Biochemist: The target is UPF0102 protein HMPREF1628_08040, from Actinomycetaceae.

Its sequence is: MARTHRLGQVGEDLVAEYLTGLGWQILDRNYRRRGVELDIVARDPKRGIVFVEVKTRSARGAATAWESITEQKMRFLRRGAAVWLSEHERSGSVCMDAVVVKVRGSLADIEQRKGVL

The starting minibinder is: FPGAEKDENGNQNQIIRFIVEGEKKSYLVQISPSGEVKVYYKDGLDDSFDPSNYDLILSSKDTSSEAQKKVALFKRMFVPVAEAVQIVRENQ

Co-folded model of the target and the binder:
């Protein structure tokens, strides 16, 4: 497996700990079905079920990581959310969030955008 | 980086910044070389890593059980940060 895959997995681990620190409950991670991939499914005490997309980058010279979250990616994520809900409990509000993690030296920068759908 | 300066032995604070853009809130989580944890907060977006731009809202020196539980959760975040730092170094 490429080192880029390792960094993405560690970034997801960081985001899971970050959300847990905020009082969220992690419901699922790395959910995969045919044509569906979801990074994190969690329960926000305030909003209910939230589907969280995670992007992890080294901070060296990069443009904004937000450009990689395209309309096509958003449609893919919405389809995945529907599949997950059909397999699991569907109570409370449903939202999509995106989190970008940048790592540089002894620093990590976590930016969360809520309700990106 | 402000707040990440090295001490005379070369040790430095580790810092995680997180921003909740939709709510316009910024946080810094800092761990000192001695293991002291501080969490800072600002109402608004801030791209600074300097704790002096923020308000201290949690310290590992707070002996209450609620504070210590939160400190433990924030300390866990630094495990994957250390792993990510190593992976980035391997790719350079």
């Amino acid at each position: 497996m490429a080192r880029t895959h390792r960094l993405g997995q560690v970034g997801e681990d960081l985001v899971a700990e970050y959300l847990t620190g905020l009082g969220w409950q992690i419901l699922d991670r790395n959910y995969r079905r045919r044509g569906v991939e979801l990074d994190i499914v969690a329960r926000d005490p305030k909003r209910g079920i939230v589907f969280v997309e995670v992007k992890t980058r080294s901070a060296r010279g990069a443009a904004t990581a937000w450009e990689s979250i395209t309309e096509q990616k958003m449609r893919f994520l919405r389809r995945g959310a529907a599949v997950w809900l059909s397999e699991h409990e569907r109570s409370g509000s449903v939202c999509m969030d995106a989190v970008v993690v940048k790592v540089r030296g002894s620093l990590a920068d976590i930016e969360q955008r809520k309700g990106v759908l | 980086f402000p707040g990440a300066e090295k001490d005379e032995n070369g040790n430095q604070n580790q810092i995680i910044r997180f921003i909740v853009e939709g709510e316009k809130k910024s946080y810094l989580v800092q761990i000192s070389p001695s293991g002291e944890v501080k969490v800072y907060y600002k109402d608004g977006l801030d791209d600074s890593f300097d704790p002096s731009n923020y308000d201290l809202i949690l310290s590992s020196k707070d002996t209450s059980s609620e504070a210590q539980k939160k400190v433990a959760l924030f300390k866990r975040m630094f495990v994957p940060v250390a792993e990510a730092v190593q992976i980035v170094r391997e790719n350079q």

Structural biologist: All the structures and binding changes here are computed predictions, not measurements.

Biochemist: The first trial is F18M, in the binder's second strand. How does it fare?

Structural biologist: It is predicted to stabilize the complex and becomes the baseline. Met18 rests against the target's Tyr18 and Ile110, as Phe18 does. Elsewhere, binder Phe74 reaches target Gly21, while binder Val85 leaves target Gly105. A flexible hydrophobic chain may fit here more comfortably than a rigid ring, though the unchanged partners leave that uncertain.

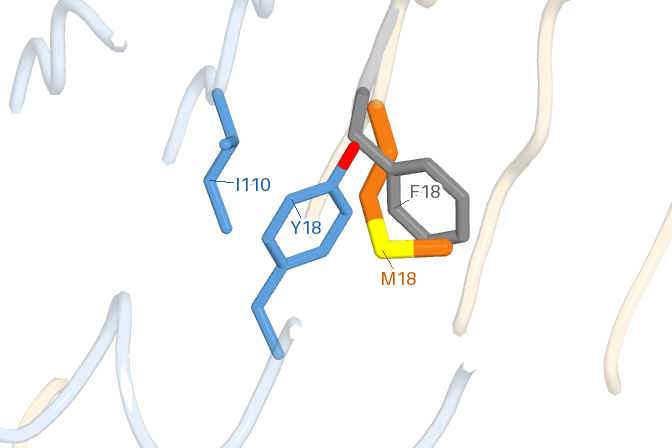
F18M beside target Tyr18 and Ile110, with the old side chain gray, the new one orange and target residues blue. In every panel, a dashed line is a polar contact in that particular model; the discussion ignores those that don't recur across predictions.

Biochemist: What about I15Y, on the same strand?

Structural biologist: It ranks about level, so the baseline stays. Either residue lies against target Leu107 and forms backbone hydrogen bonds with target Ser106 and Ala108. Those bonds need no particular side chain, which may be why the larger ring is tolerated.

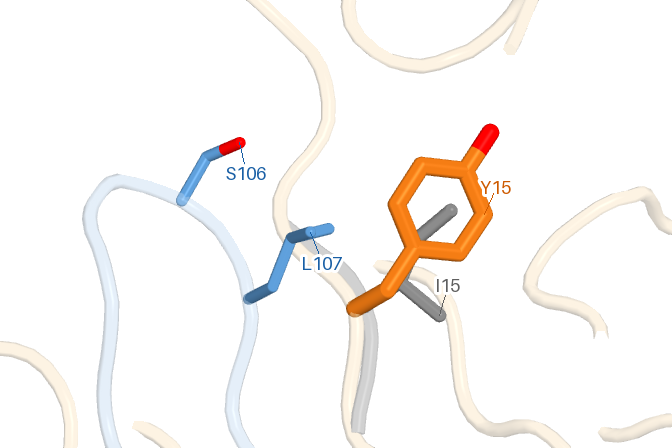
I15Y with target Ser106 and Leu107.

Biochemist: And N13S, earlier in that strand?

Structural biologist: There is no appreciable predicted change. Both asparagine and serine only graze target Ser106, so shortening this polar side chain probably has little to affect. A few contacts disappear elsewhere without evident cost.

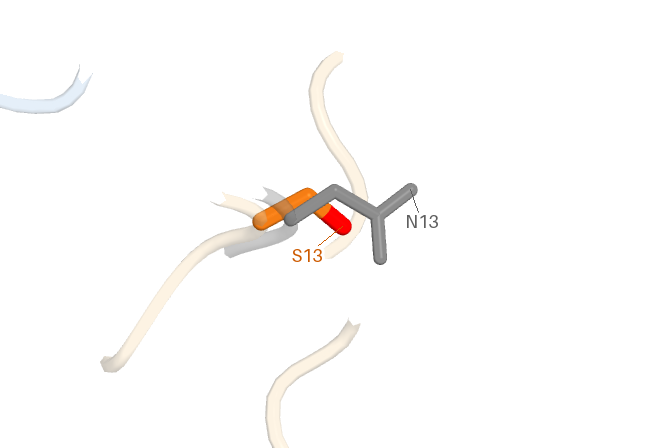
N13S, with no target residue near enough to be drawn.

Biochemist: What does M77V do in the binder's helix?

Structural biologist: It brings a large predicted loss and is dropped. Met77 spans Leu14, Glu17 and Tyr18 on a target helix, whereas valine reaches only Glu17. Binder Ile15 also loses its backbone bonds to target Ser106 and Ala108. Valine is probably too short for this site, and its branching next to the backbone is generally unfavorable in helices.

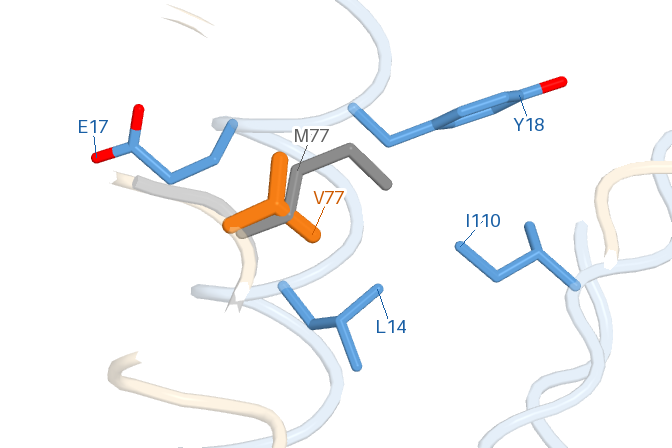
M77V with target Leu14, Glu17, Tyr18 and Ile110.

Biochemist: How does the loop mutation F49Y compare with the baseline?

Structural biologist: The two rank about equally, and Phe49 stays. Tyrosine keeps the contact with target Leu107 and also touches and hydrogen-bonds to target Asp109. The new bond may merely replace those both groups would otherwise make with water.

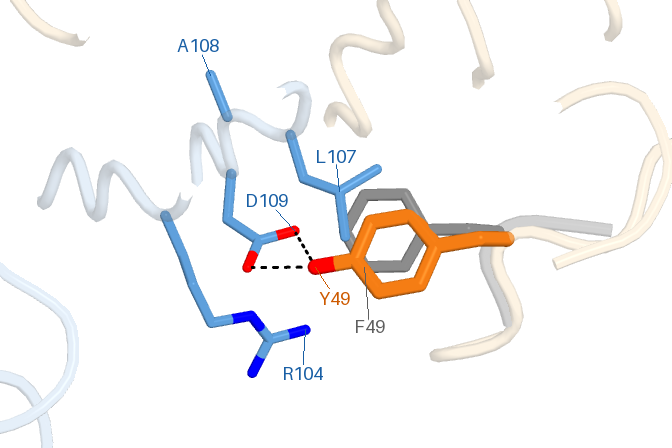
F49Y with target Arg104, Leu107, Ala108 and Asp109.

Biochemist: E83A takes a charge off the binder's helix. What follows?

Structural biologist: The ranking holds steady. Alanine preserves the contact with target Val10 and removes a negative charge near target Asp13. That apparent repulsion seems to cost little, so the baseline keeps Glu83.

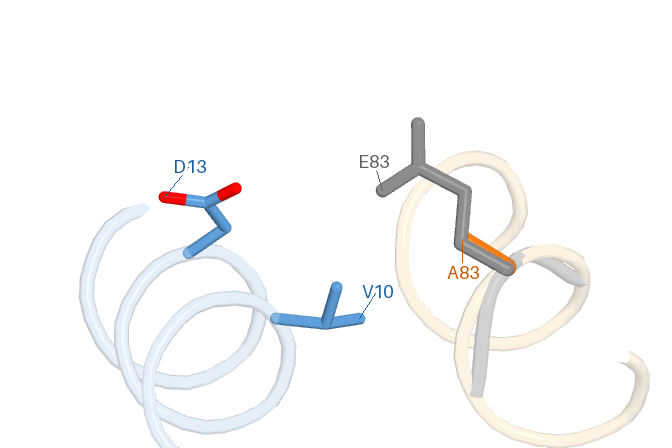
E83A with target Val10 and Asp13.

Biochemist: And R76H, also in the helix?

Structural biologist: The modelled interface deteriorates, so Arg76 is retained. Arginine lies along target Glu17 and forms a salt bridge with it, while histidine hardly reaches it. Being shorter and mostly uncharged at neutral pH, histidine is probably a poor partner for that acid.

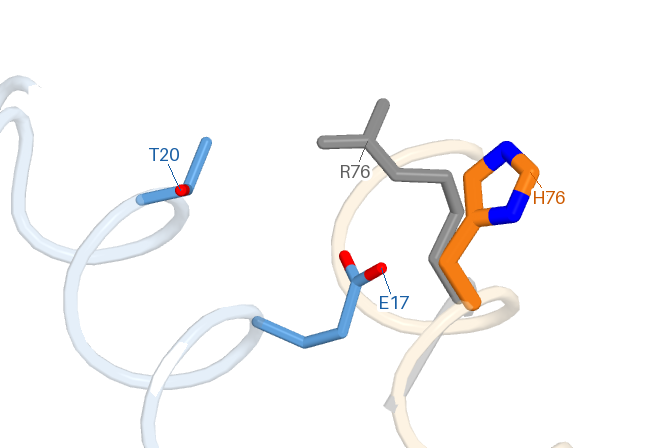
R76H with target Glu17 and Thr20.

Biochemist: Back on the second strand, what happens with I19V?

Structural biologist: It is neutral in silico and isn't carried forward. Valine maintains isoleucine's backbone bonds with target Ile110 and Gln112, and its contact with target Glu111. Both residues suit a strand, and the extra carbon appears dispensable.

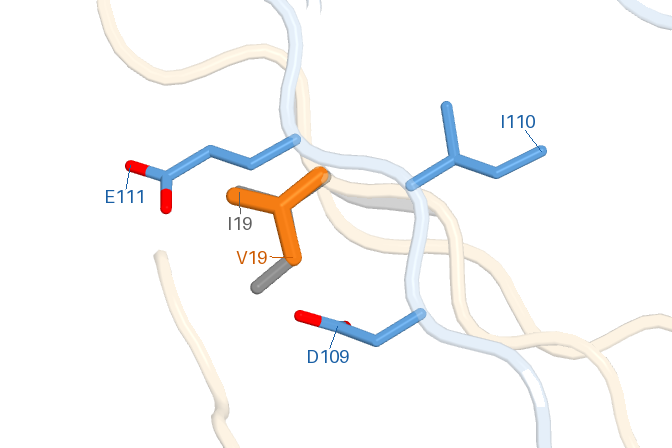
I19V with target Asp109, Ile110 and Glu111.

Biochemist: How does N13T do?

Structural biologist: It ranks alongside the baseline, which keeps Asn13. Threonine generally favors strands, but like asparagine and serine it only brushes target Ser106. This position looks peripheral to the interface.

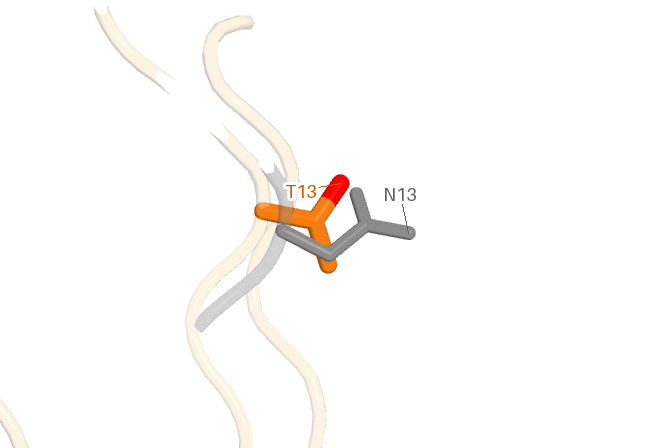
N13T, with no target residue within drawing distance.

Biochemist: What is the outcome for M77E in the helix?

Structural biologist: It is predicted to destabilize the complex severely and is rejected. The binder can't be placed reliably on the target, so there are no new contacts to read. My inference is that a carboxylate is unwelcome where methionine meets target Leu14 and Tyr18, especially beside the target's negatively charged Glu17.

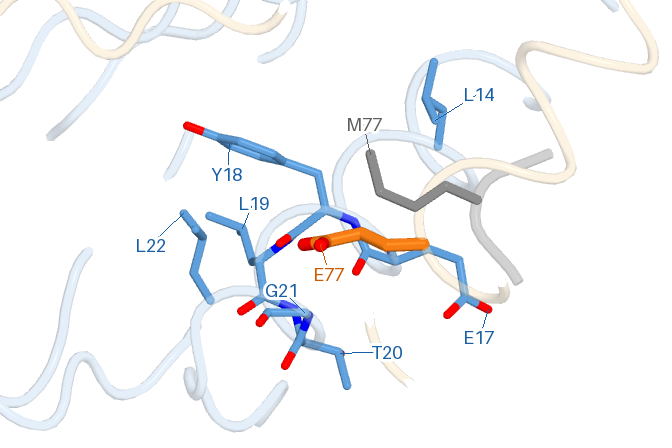
M77E laid onto the earlier design's pose, with target Leu14, Glu17, Tyr18, Leu19, Thr20, Gly21 and Leu22.

Biochemist: And P80K, a turn further along?

Structural biologist: That mutation ranks higher and joins F18M in the baseline. Proline touches target Asp13 and Leu14; lysine keeps both, extends to target Val10 and forms a salt bridge with Asp13. Its hydrocarbon stem and charged tip seem well matched to this mixed surface. Replacing proline may also help the helix, and contacts shift elsewhere, so the salt bridge can't take sole credit.

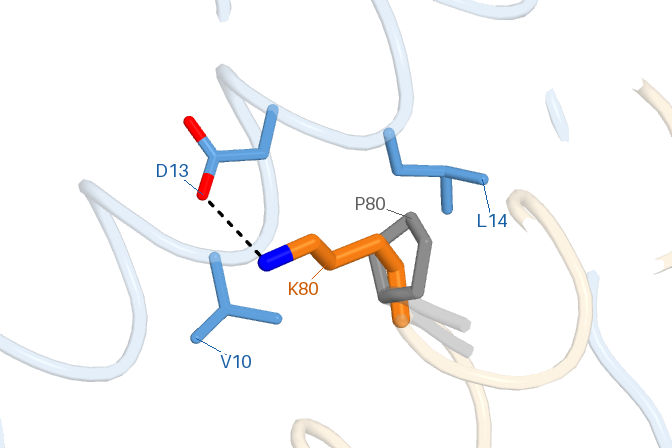
P80K with target Val10, Asp13 and Leu14.

Biochemist: What does I16T do in the second strand?

Structural biologist: It underperforms in silico, so Ile16 stays. Isoleucine sits against target Ile110, whereas threonine hydrogen-bonds to the backbone of target Ser106. The binder shifts, with its Ile19 now pairing with target Ala108 and its Arg17 approaching the similarly charged target Arg104. Losing a hydrophobic anchor may let the strand slide out of register.

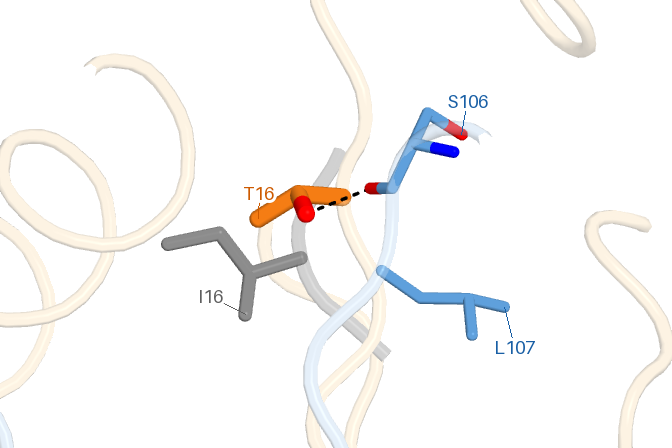
I16T with target Ser106 and Leu107, the old binder laid onto the new pose.

Biochemist: How about V85T, in the helix?

Structural biologist: Neither a gain nor a loss is predicted, and Val85 remains. Threonine has nearly valine's shape and still touches target Gly105, adding a hydrogen bond to its backbone. The cost of taking the hydroxyl out of water may offset that bond.

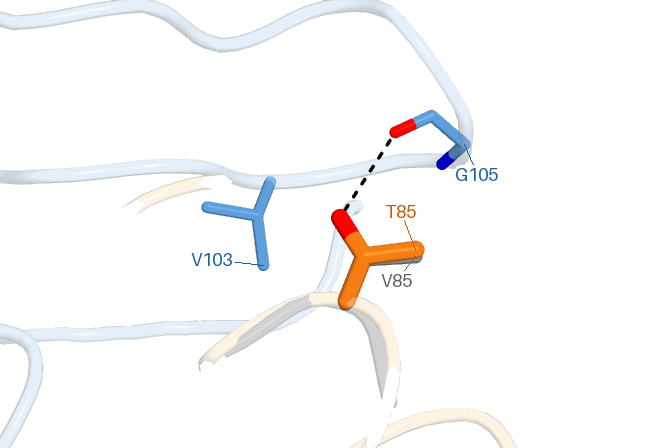
V85T with target Val103 and Gly105.

Biochemist: What comes of P2I, in the binder's N-terminal loop?

Structural biologist: It roughly ties with the baseline and isn't kept. Proline has no consistent contact with the target, and isoleucine only skims the target's Arg104 and Leu107, probably burying too little surface to matter.

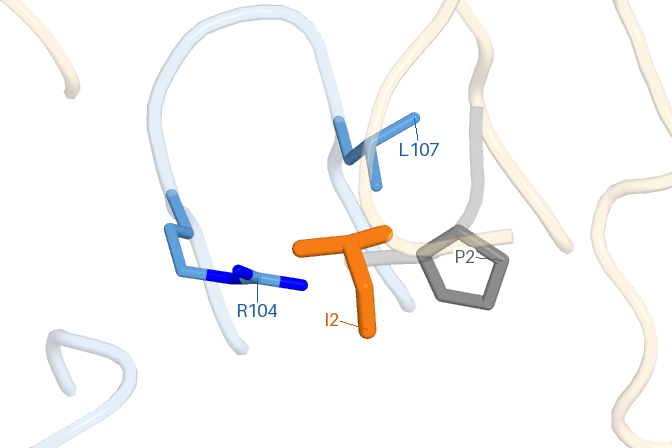
P2I with target Arg104 and Leu107.

Biochemist: And L73V, in the helix?

Structural biologist: The modelled interface is about as good as before, so Leu73 stays. Leucine rests on target Thr20 and Gly21, while valine makes only glancing contact with target Glu17 and Gly21. This patch seems to contribute much less than the one under binder Met77.

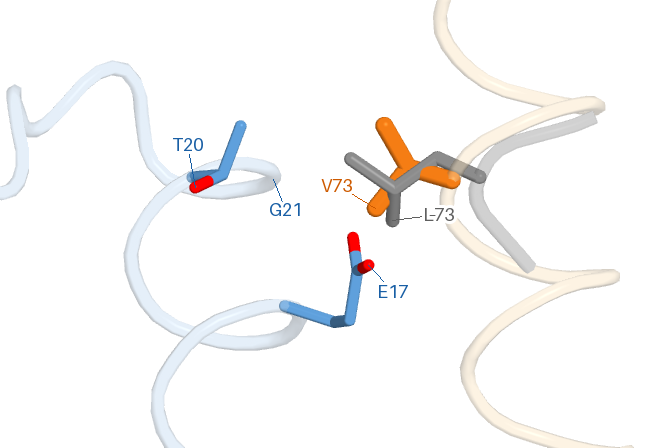
L73V with target Glu17, Thr20 and Gly21.

Biochemist: Where does P2L rank?

Structural biologist: About even with the baseline, which keeps Pro2. Leucine just brushes target Leu107, where proline has no lasting partner. Neither hydrophobic replacement appears to find a real foothold from this loop.

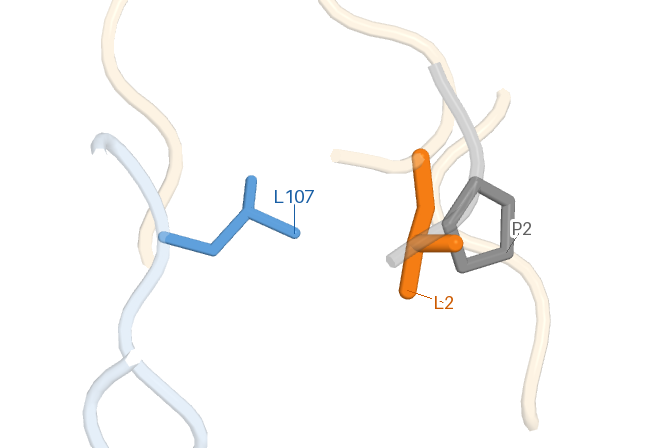
P2L with target Leu107.

Biochemist: What about F1M, at the N-terminus itself?

Structural biologist: It gives a predicted gain and enters the baseline. Phe1 lies against target Arg104 and Leu107, yet Met1 has no persistent target contact. Binder Glu5 gains a hydrogen bond through the backbone with target Ser106, and binder Arg17 settles against target Leu107, though near the positive Arg104. Meanwhile, binder Gln12 and Gln14 leave target Ser106, and binder Ile16 leaves target Ile110. Removing the ring may let its neighbors rearrange, but these mixed changes don't clearly explain the gain.

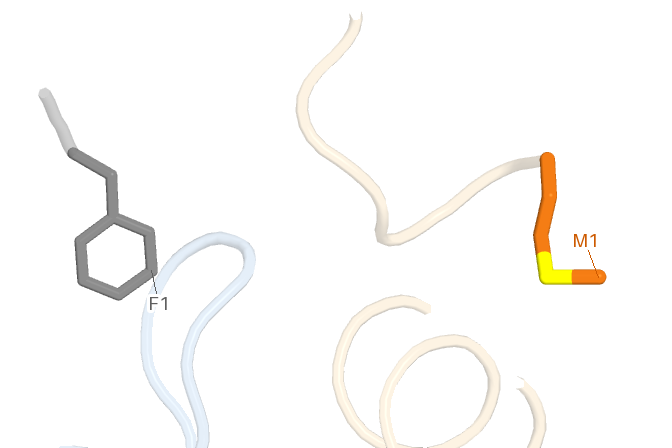
F1M, the old binder laid onto the new pose, with no target residue close enough to be drawn.

Biochemist: How does E21D fare, in the loop after the second strand?

Structural biologist: Its rank is essentially unchanged, so Glu21 stays. Both acids touch target Lys114. Aspartate adds backbone pairing with target Gln112 and a hydrogen bond to the Lys114 backbone, but again extra polar contacts bring no predicted benefit.

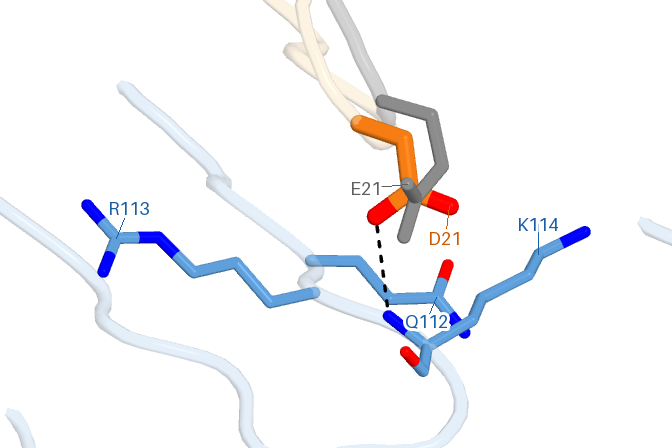
E21D with target Gln112, Arg113 and Lys114.

Biochemist: And M77L, in the helix?

Structural biologist: It performs on a par with the baseline in silico, and Met77 is retained. In this baseline, methionine contacts target Leu14 and Tyr18; leucine holds both and also touches target Glu17. Set beside valine and glutamate, that suggests the site needs a hydrophobic side chain with enough reach, rather than methionine specifically.

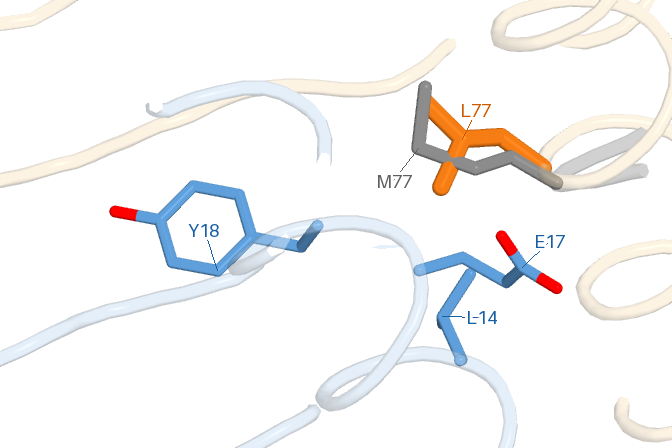
M77L with target Leu14, Glu17 and Tyr18.

Biochemist: Which design ranks highest overall?

Structural biologist: The one carrying F18M, P80K and F1M. It ranks far above the start, and its interface is predicted with confidence.

Its sequence is: MPGAEKDENGNQNQIIRMIVEGEKKSYLVQISPSGEVKVYYKDGLDDSFDPSNYDLILSSKDTSSEAQKKVALFKRMFVKVAEAVQIVRENQ

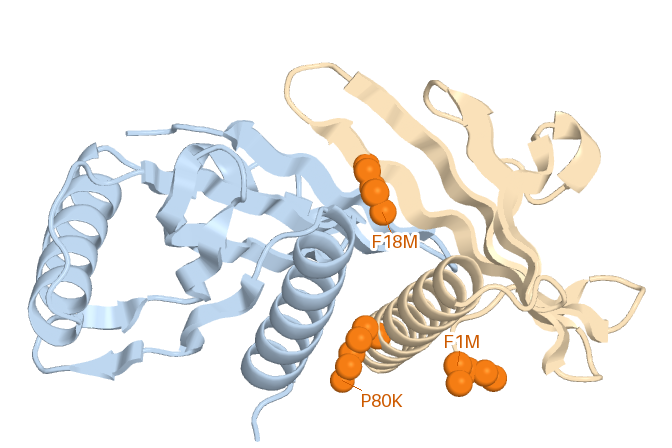
The whole final complex, with the target pale blue, the binder pale orange and the side chains changed by F1M, F18M and P80K as orange spheres.

Biochemist: So what does this target want from a binder?

Structural biologist: The predictions favor a strand and a helix working together. Binder Ile15, Arg17 and Ile19 pair through their backbones with the target stretch from Ser106 to Gln112, and Arg17 adds a salt bridge to target Asp109. Position 15 tolerates tyrosine and position 19 valine, while methionine is preferred to phenylalanine at 18, and isoleucine to threonine at 16.

On the binder's helix, they favor methionine or leucine at 77, against target Leu14 and Tyr18. Long, positive side chains flank it, with Arg76 meeting target Glu17 and Lys80 meeting target Asp13. Binder Val81, Ala84, Ile87 and Val88 extend the hydrophobic face, though no trial tests them. At the N-terminus, methionine is favored over phenylalanine, perhaps indirectly.

The changes to avoid are a short, branched or acidic residue at 77, a side chain at 76 that gives up the salt bridge, and a small polar residue at 16. Substitutions at peripheral positions 2 and 13, or added hydrogen bonds at 21, 49 and 85, bring no clear change in predicted binding.